# Mutating a minibinder against a Helicobacter death-on-curing family protein

The target was a death-on-curing family protein from Helicobacter.

Target sequence: MFYLTLQEAIILHDEILEITQGLEGYSTERVGYLGSALENIQNDLYYPTLAEKCAHLMFACIKFHPFSDGNKRSSIYLAIHFLEANGVDTENFEKDFEDIVVFVAEDKVRKAELSEKIHRYTEK

Starting binder sequence: NAKMERLAEEIRRAGEEGDLDRVIRLFLRFLILLRVAIREGVLTPEQRRHFERLAAEFNRMRRELRQ

Predicted starting complex, target first:
């Protein structure tokens, strides 16, 4: 199983925000919560499936707000990186999840529901 | 797009070294930045074709190193 490092996530975030002309950077305190999520999803006891791992990664990026700007957008591209690295085709992922990440941020979609939506996406 | 070209050079070097893990990590970064750039409309058609060809090359490299 392939896993992102925190440094890779920060680099990717900053590069994405440069292209989209957003604010780069991160909170030194809150970025640690993203780092913890990236480590914790490696534990199959708590995150046994690719979908559960991906959902927790996205949830952490959205809810803990590690970055100065673009946390929802970055959550989508971090998920794409993770899924593609682990053999999942993500061709339509941005379109399929752009509204869902907003609902997660608004507490209208919970982590378990996000996990279910990712699971269905990965079943094809 | 100087950043994409530098990343492409890094991927080629990793491939020559046989470093599959580094190729995968750099390629996925390249792929994601390309998808973002296409969506934002910041590439000329020529740039888009150029970077899409590079992405195909790197995908083949990744597959070959896995063997």
């Amino acid at each position: 199983m392939f896993y992102l490092t925190l440094q890779e996530a920060i680099i990717l975030h900053d590069e994405i925000l440069e292209i989209t002309q957003g604010l780069e950077g991160y909170s030194t305190e809150r970025v640690g919560y993203l780092g913890s999520a990236l480590e914790n999803i490696q534990n199959d006891l708590y995150y046994p499936t690719l979908a559960e791992k991906c959902a927790h990664l996205m949830f952490a990026c959205i809810k803990f707000h590690p970055f100065s700007d673009g946390n929802k957008r970055s959550s989508i591209y971090l998920a794409i990186h993770f899924l593609e690295a682990n053999g999942v085709d993500t061709e339509n992922f941005e379109k399929d999840f752009e509204d869902i990440v907003v609902f997660v941020a608004e507490d209208k979609v919970r982590k378990a529901e996000l996990s279910e939506k990712i699971h269905r996406y990965t079943e094809k | 797009n100087a950043k994409m070209e530098r990343l492409a050079e890094e991927i080629r070097r990793a491939g020559e070294e046989g470093d599959l893990d580094r190729v995968i990590r750099l390629f996925l970064r390249f792929l994601i930045l390309l998808r973002v750039a296409i969506r934002e409309g910041v590439l000329t058609p020529e740039q888009r074709r150029h970077f899409e060809r590079l992405a195909a090359e790197f995908n083949r490299m990744r597959r070959e190193l896995r063997q």

All structures and effects on binding described here were computed, not measured in a laboratory.

## Trial 1: L33H

Leu33, on the binder's second helix, lay against target Glu15, Ile16 and Ile19. L33H was predicted to impair binding severely. Histidine kept only Ile19, suggesting that a polar ring fitted this largely aliphatic patch poorly. The parent sequence, meaning the best design so far, stayed unchanged.

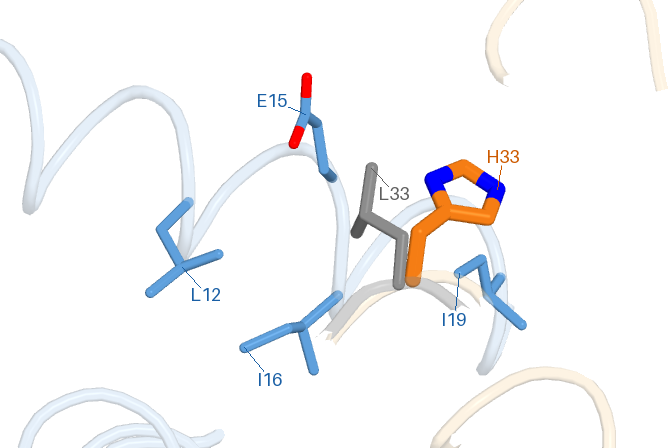
L33H beside target Leu12, Glu15, Ile16 and Ile19, with the old side chain gray, the new one orange and target residues blue. Only one of the repeated predictions is pictured each time, with dashes for its possible hydrogen bonds; the discussion ignores those that don't recur across predictions.

## Trial 2: L28R

L28R replaced a second-helix leucine touching target His81, Glu84 and Ala85. The computed effect was neutral, and the mutation was dropped. Arginine still reached His81 and Ala85 but formed no salt bridge with Glu84, so its charge apparently added little.

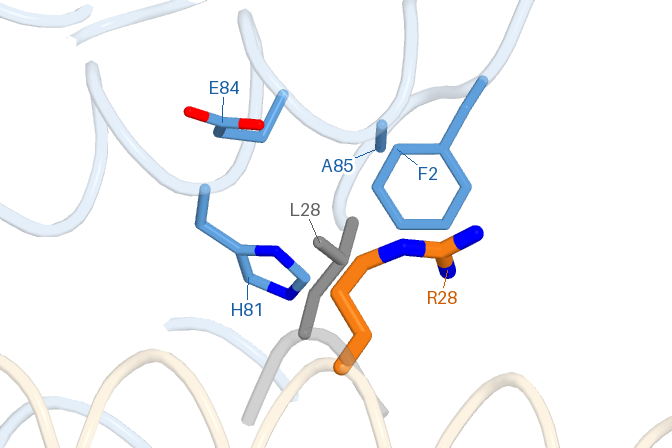
L28R with target Phe2, His81, Glu84 and Ala85.

## Trial 3: D21F

Earlier in that helix, D21F changed an aspartate that only grazed target Phe2. It was expected to hurt binding and was discarded. The new ring also just brushed Phe2, and the contacts did not explain the loss.

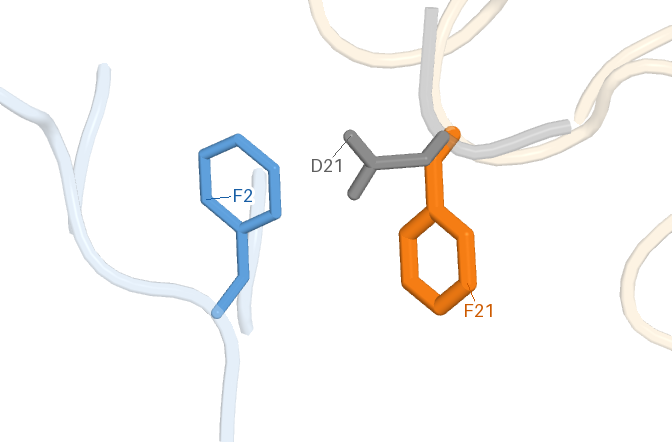
D21F near target Phe2.

## Trial 4: K3R and L33G

K3R changed a first-helix lysine that touched target Glu15 and paired with Glu18, while L33G removed the side chain covering target Glu15, Ile16 and Ile19. The pair was computed to be unfavorable and was not kept. The binder shifted, its Arg3 pairing with target Glu84 and its Gly33 making no lasting contact. Glycine may have cost packing and helix stability, but neither mutation was tested alone.

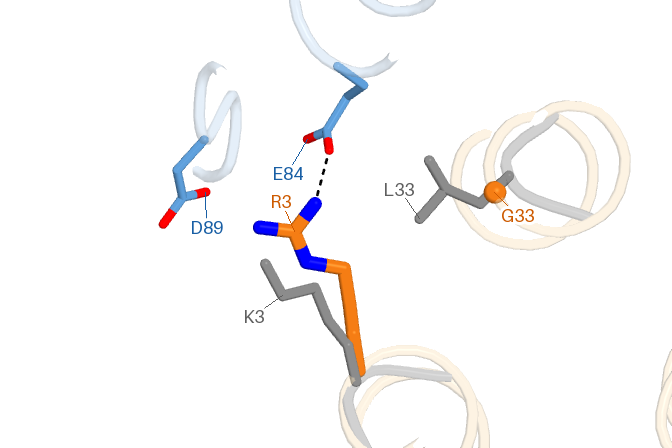
K3R and L33G with target Glu84 and Asp89, the old binder overlaid on the new pose.

## Trial 5: I32F

Binder Ile32, on the second helix, sat among target Leu12, Ile16, Tyr77, Ile80 and His81. I32F was predicted to impair binding greatly and was rejected. The binder could no longer be placed reliably, perhaps because the pocket had no room for a ring.

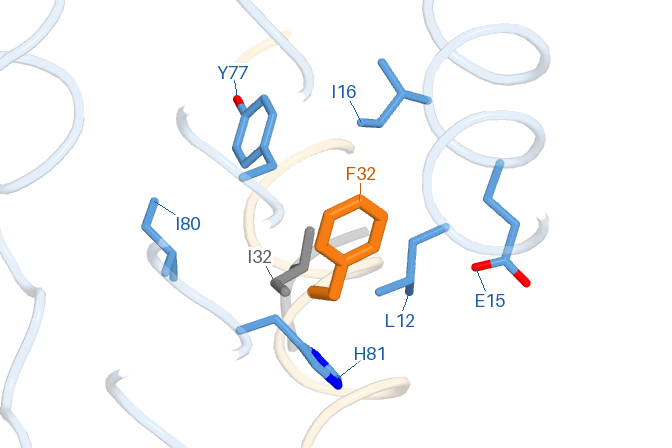
I32F among target Leu12, Ile16, Tyr77, Ile80 and His81.

## Trial 6: K3E and R25V

K3E reversed the charge facing target Glu15 and Glu18. R25V removed a second-helix arginine that touched target Phe2, paired with Glu8 and hydrogen-bonded to the Tyr3 backbone. Together they were expected to hurt, so the parent sequence stood. The binder adopted a different pose, with its Val25 on target Glu94 and its Glu3 near the like charges of target Glu84 and Asp89.

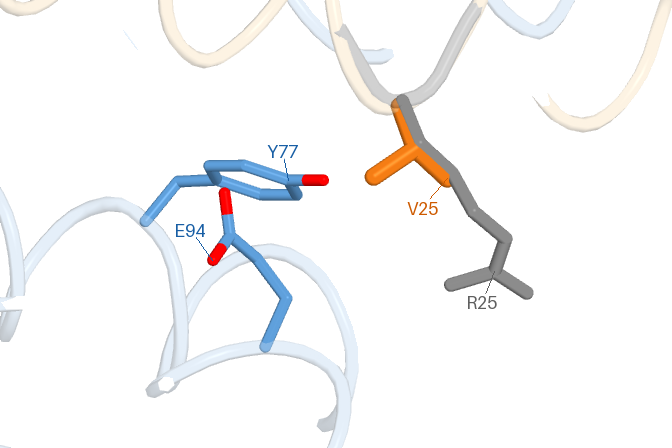
R25V with target Tyr77 and Glu94, the old binder overlaid on the new pose.

## Trial 7: R25V

R25V alone replaced the arginine engaging target Phe2, Tyr3 and Glu8. Predicted binding hardly changed, and arginine was retained. Valine lost the polar bonds but still rested on Phe2 and Glu8. This implicated K3E, alone or in combination, in the previous loss, plausibly through repulsion from target Glu15 and Glu18.

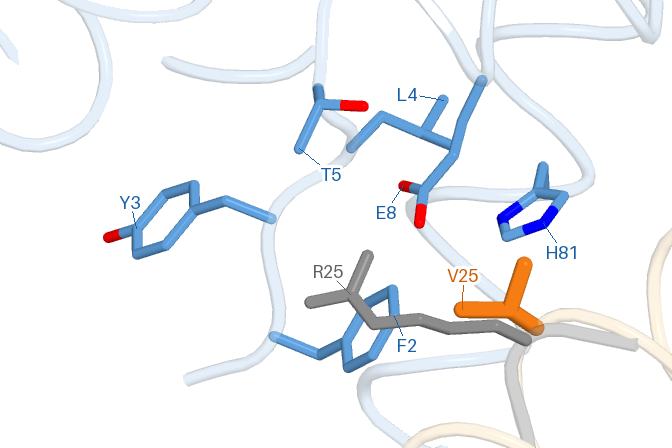
R25V beside target Phe2, Tyr3, Glu8 and His81.

## Trial 8: L28N and R35K

L28N altered the leucine on target His81, Glu84 and Ala85. R35K replaced a second-helix arginine that touched target Ile80, hydrogen-bonded to Thr90 and paired with Glu94. The combination was computed to be neutral and was set aside. Binder Asn28 kept His81 and Glu84, whereas Lys35 only skimmed target Glu91 and Glu94. A new salt bridge from binder Arg39 to Glu94 may have compensated.

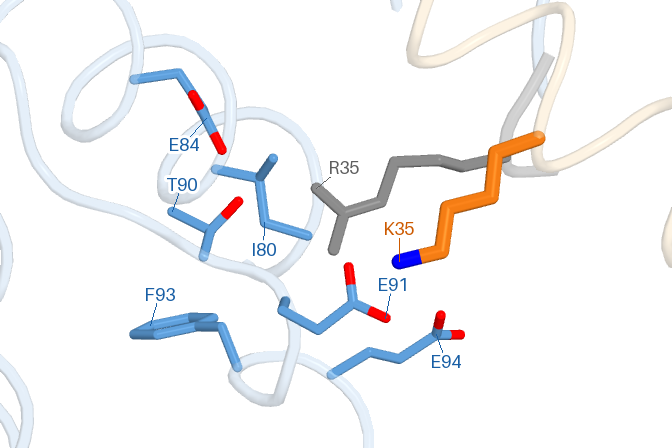
R35K with target Ile80, Thr90, Glu91 and Glu94.

## Trial 9: E40A

E40A trimmed a second-helix glutamate lying against target Ile19 and Thr20. It was expected neither to help nor to hurt, and was not adopted. Alanine scarcely reached either residue, so those contacts probably contributed little.

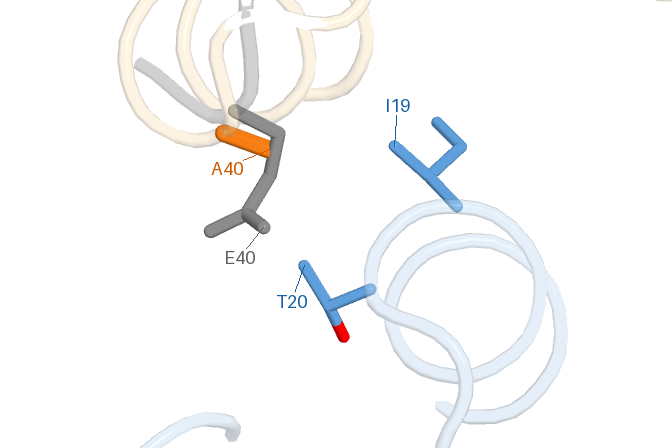
E40A beside target Ile19 and Thr20.

## Trial 10: L28T

L28T shortened the side chain resting on target His81, Glu84 and Ala85. It was predicted to improve binding and entered the parent sequence. Threonine touched only His81, but hydrogen bonds appeared from the backbone of binder Arg25 to target His81 and from binder Arg39 to target Tyr77. Arg39 gave up its salt bridge with target Glu98. The smaller residue may have let the helix seat better, although asparagine, alongside R35K, had brought no gain.

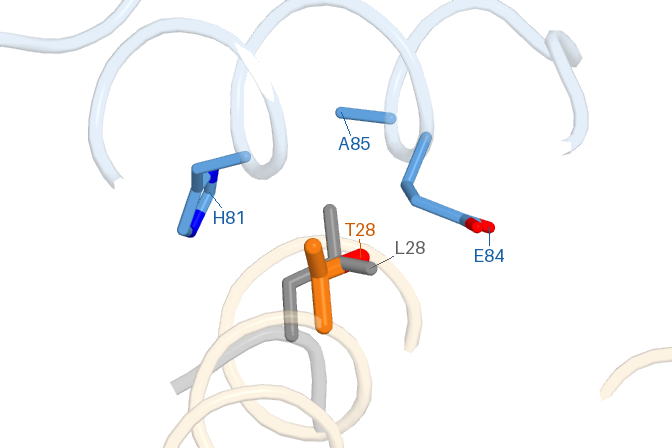
L28T with target His81, Glu84 and Ala85.

## Trial 11: K3R and A37L

K3R replaced the lysine paired with target Glu18, and A37L enlarged a second-helix alanine that grazed target Ile19. Computed to be favorable together, both were carried forward. Binder Arg3 formed salt bridges with target Glu15 and Glu18, while binder Leu37 took over the Ile19 contact from binder Leu33. Broader charge pairing, hydrophobic packing or both could have supplied the gain.

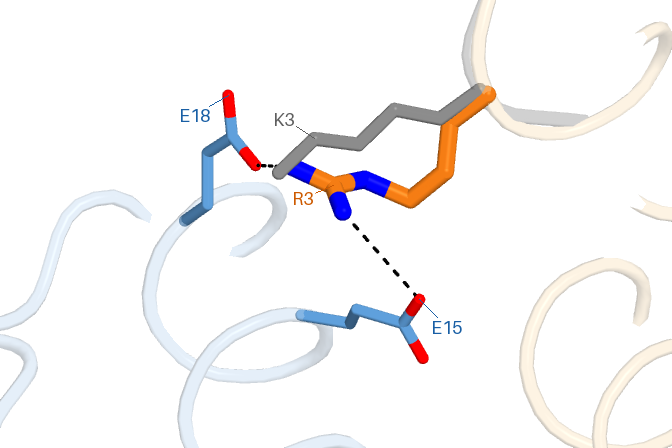
K3R facing target Glu15 and Glu18.

## Trial 12: L31K

Binder Leu31, on the second helix, had no persistent contact with the target. L31K was expected to help and joined the parent sequence. Lysine paired with target Glu84, while binder Arg35 left that glutamate and settled against target Ile80. The benefit likely came from giving an idle position a charge complementary to its neighborhood.

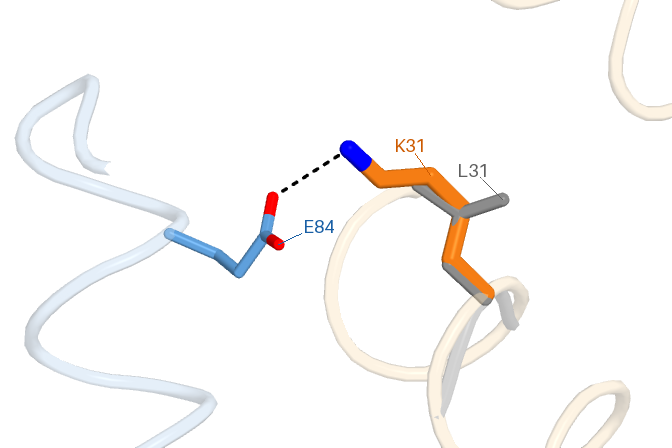
L31K near target Glu84.

## Trial 13: I32T

I32T changed the isoleucine now enclosed by target Leu12, Tyr77, Ile80 and His81. The mutation was predicted to impair binding and was dropped. Threonine kept Leu12 and Tyr77 but lost Ile80 and His81, and was probably too small and polar for the pocket.

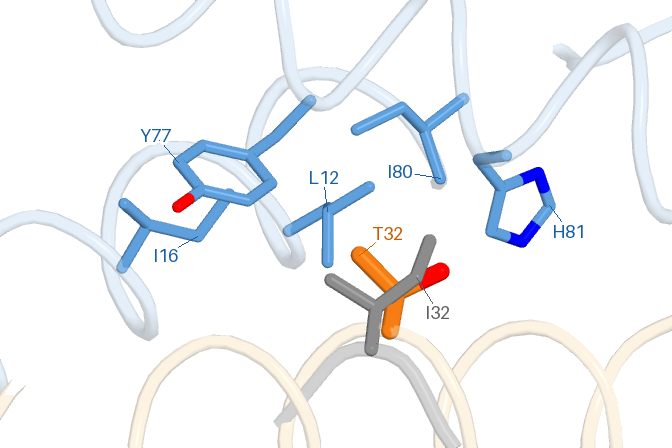
I32T among target Leu12, Ile16, Tyr77, Ile80 and His81.

## Trial 14: R29V and R39N

On the second helix, R29V removed an arginine lying along target Ile11 and Leu12 and paired with Glu15, and R39N removed one bonded to target Tyr77 and Glu94. This was computed to be strongly unfavorable, and both arginines stayed. Valine held no stable contact, and asparagine hardly reached Tyr77 and Glu94. Lost length and charge were the likely causes, though each mutation's share was unknown.

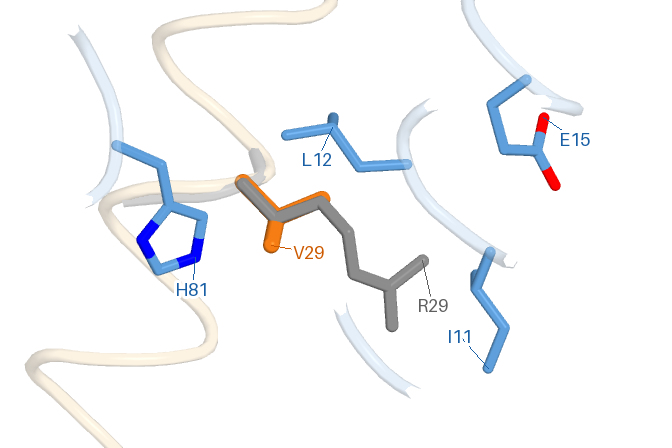
R29V with target Ile11, Leu12, Glu15 and His81.

## Trial 15: R25K and V36S

R25K changed the arginine bonded to target Tyr3, Glu8 and His81, and V36S changed a second-helix valine nestled against target Ile16, Ile19 and Tyr77. The pair was expected to hurt badly and was rejected. No dependable pose emerged. Since binder position 25 had earlier tolerated valine, serine in a hydrophobic patch was the likelier cause, but it was not isolated.

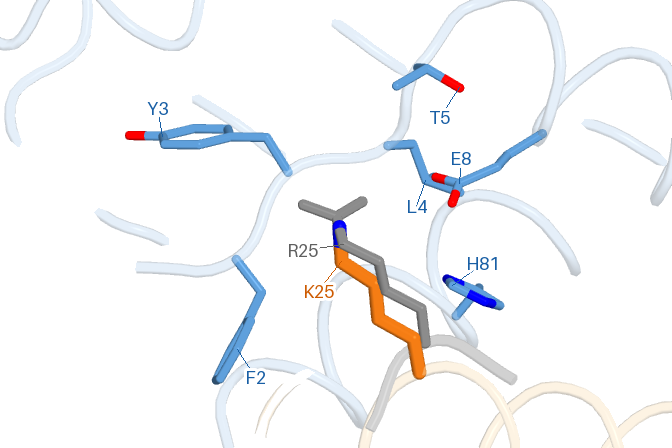
R25K beside target Phe2, Tyr3, Glu8 and His81.

## Trial 16: D21F

D21F was tried again, with binder Asp21 now resting on target Phe2. This time it was predicted to impair binding severely, and aspartate remained. Phenylalanine made no lasting contact, and the hydrogen bond from the binder's Arg25 backbone to target His81 vanished. The bulky ring may have disturbed how the helix sat.

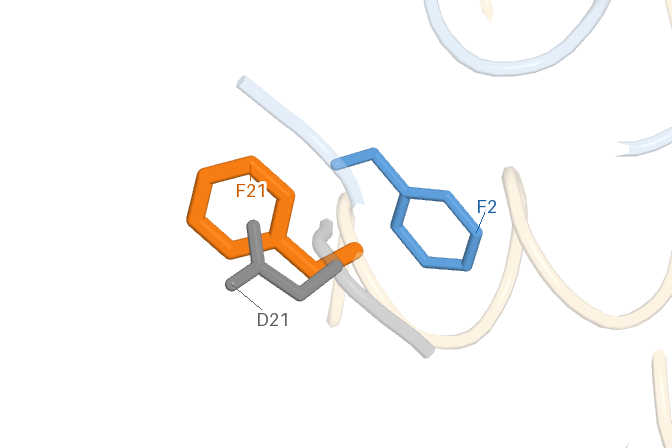
D21F with target Phe2.

## Trial 17: D21E

D21E lengthened the same aspartate on target Phe2. Computed binding was essentially unchanged, and the parent sequence stood. Glutamate preserved the contact, suggesting that either acidic residue fitted here.

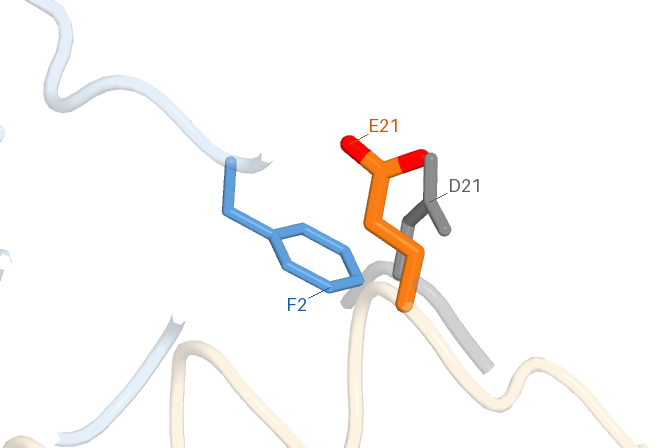
D21E beside target Phe2.

## Trial 18: T28L

T28L restored the original leucine in place of the threonine on target His81. The reversion was computed to be unfavorable, so threonine stayed. Leucine regained target Glu84 and Ala85, but binder Ile24, Arg25 and Arg29 lost their respective contacts with target Ala85, His81 and Leu12. This supported the idea that threonine helped its neighbors engage.

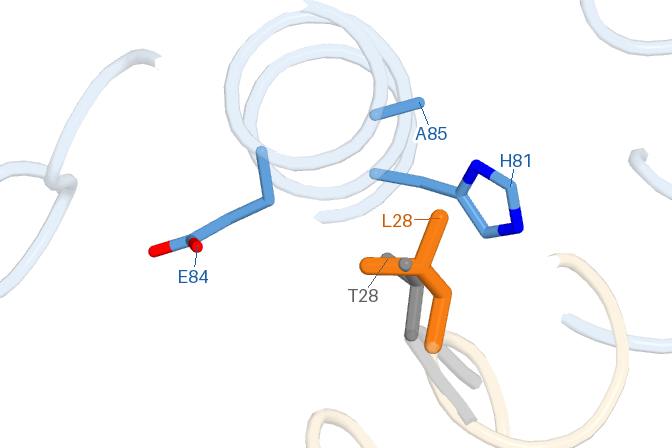
T28L with target His81, Glu84 and Ala85.

## Trial 19: R3V and L33E

R3V removed the arginine paired with target Glu15 and Glu18, and L33E replaced a leucine touching Glu15. They were expected to hurt greatly and were discarded. Both new residues touched Glu15, but valine could not form salt bridges and glutamate brought a like charge alongside it. Binder Arg29 also stopped lying against Glu15. Lost attraction and added repulsion may both have contributed.

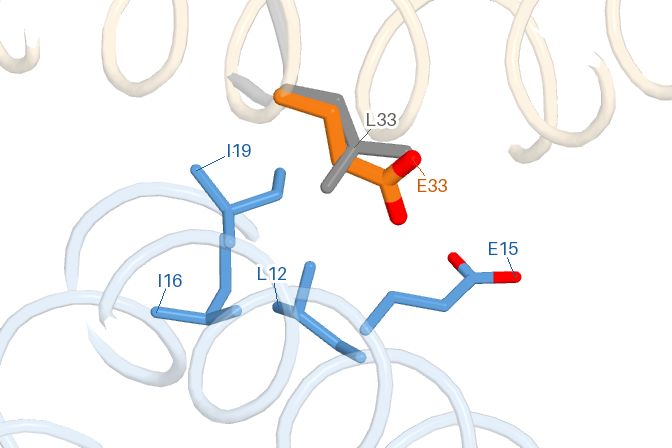
L33E beside target Leu12, Glu15, Ile16 and Ile19.

## What this target wants from a binder

The best design carried K3R, L28T, L31K and A37L. It was predicted to bind far better than the starting binder, with a confidently modelled interface.

Final sequence: NARMERLAEEIRRAGEEGDLDRVIRLFTRFKILLRVLIREGVLTPEQRRHFERLAAEFNRMRRELRQ

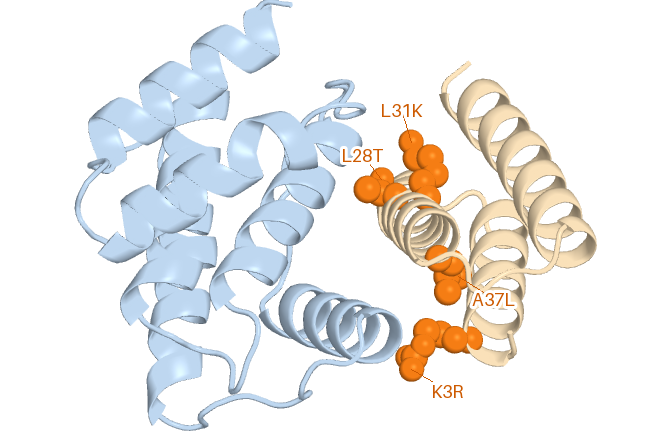
The final complex, with the target pale blue, the binder pale orange and side chains that differ from the start as orange spheres.

The predictions favored a second helix with a snug aliphatic center. Binder Ile32 filled the pocket formed by target Leu12, Tyr77, Ile80 and His81, where both phenylalanine and threonine fared worse. Binder Leu33 lay on target Glu15, and binder Val36 and Leu37 covered the patch around target Ile19.

Around that center, they favored long, positive side chains facing the target's glutamates: binder Arg3 at Glu15 and Glu18, Arg29 at Glu15, Lys31 at Glu84, and Arg35 and Arg39 at Glu94. Of these, only Lys31 had its benefit isolated. Threonine was the best residue tried at binder position 28, despite touching less of the target than leucine, while position 25 tolerated valine and position 40 alanine in the starting design.

The predictions argued against phenylalanine at binder position 21, where either acidic residue served, and against histidine at 33. Less directly, the paired mutations cautioned against acidic residues at 3 or 33, glycine at 33, serine at 36, and short, uncharged residues at 29 and 39.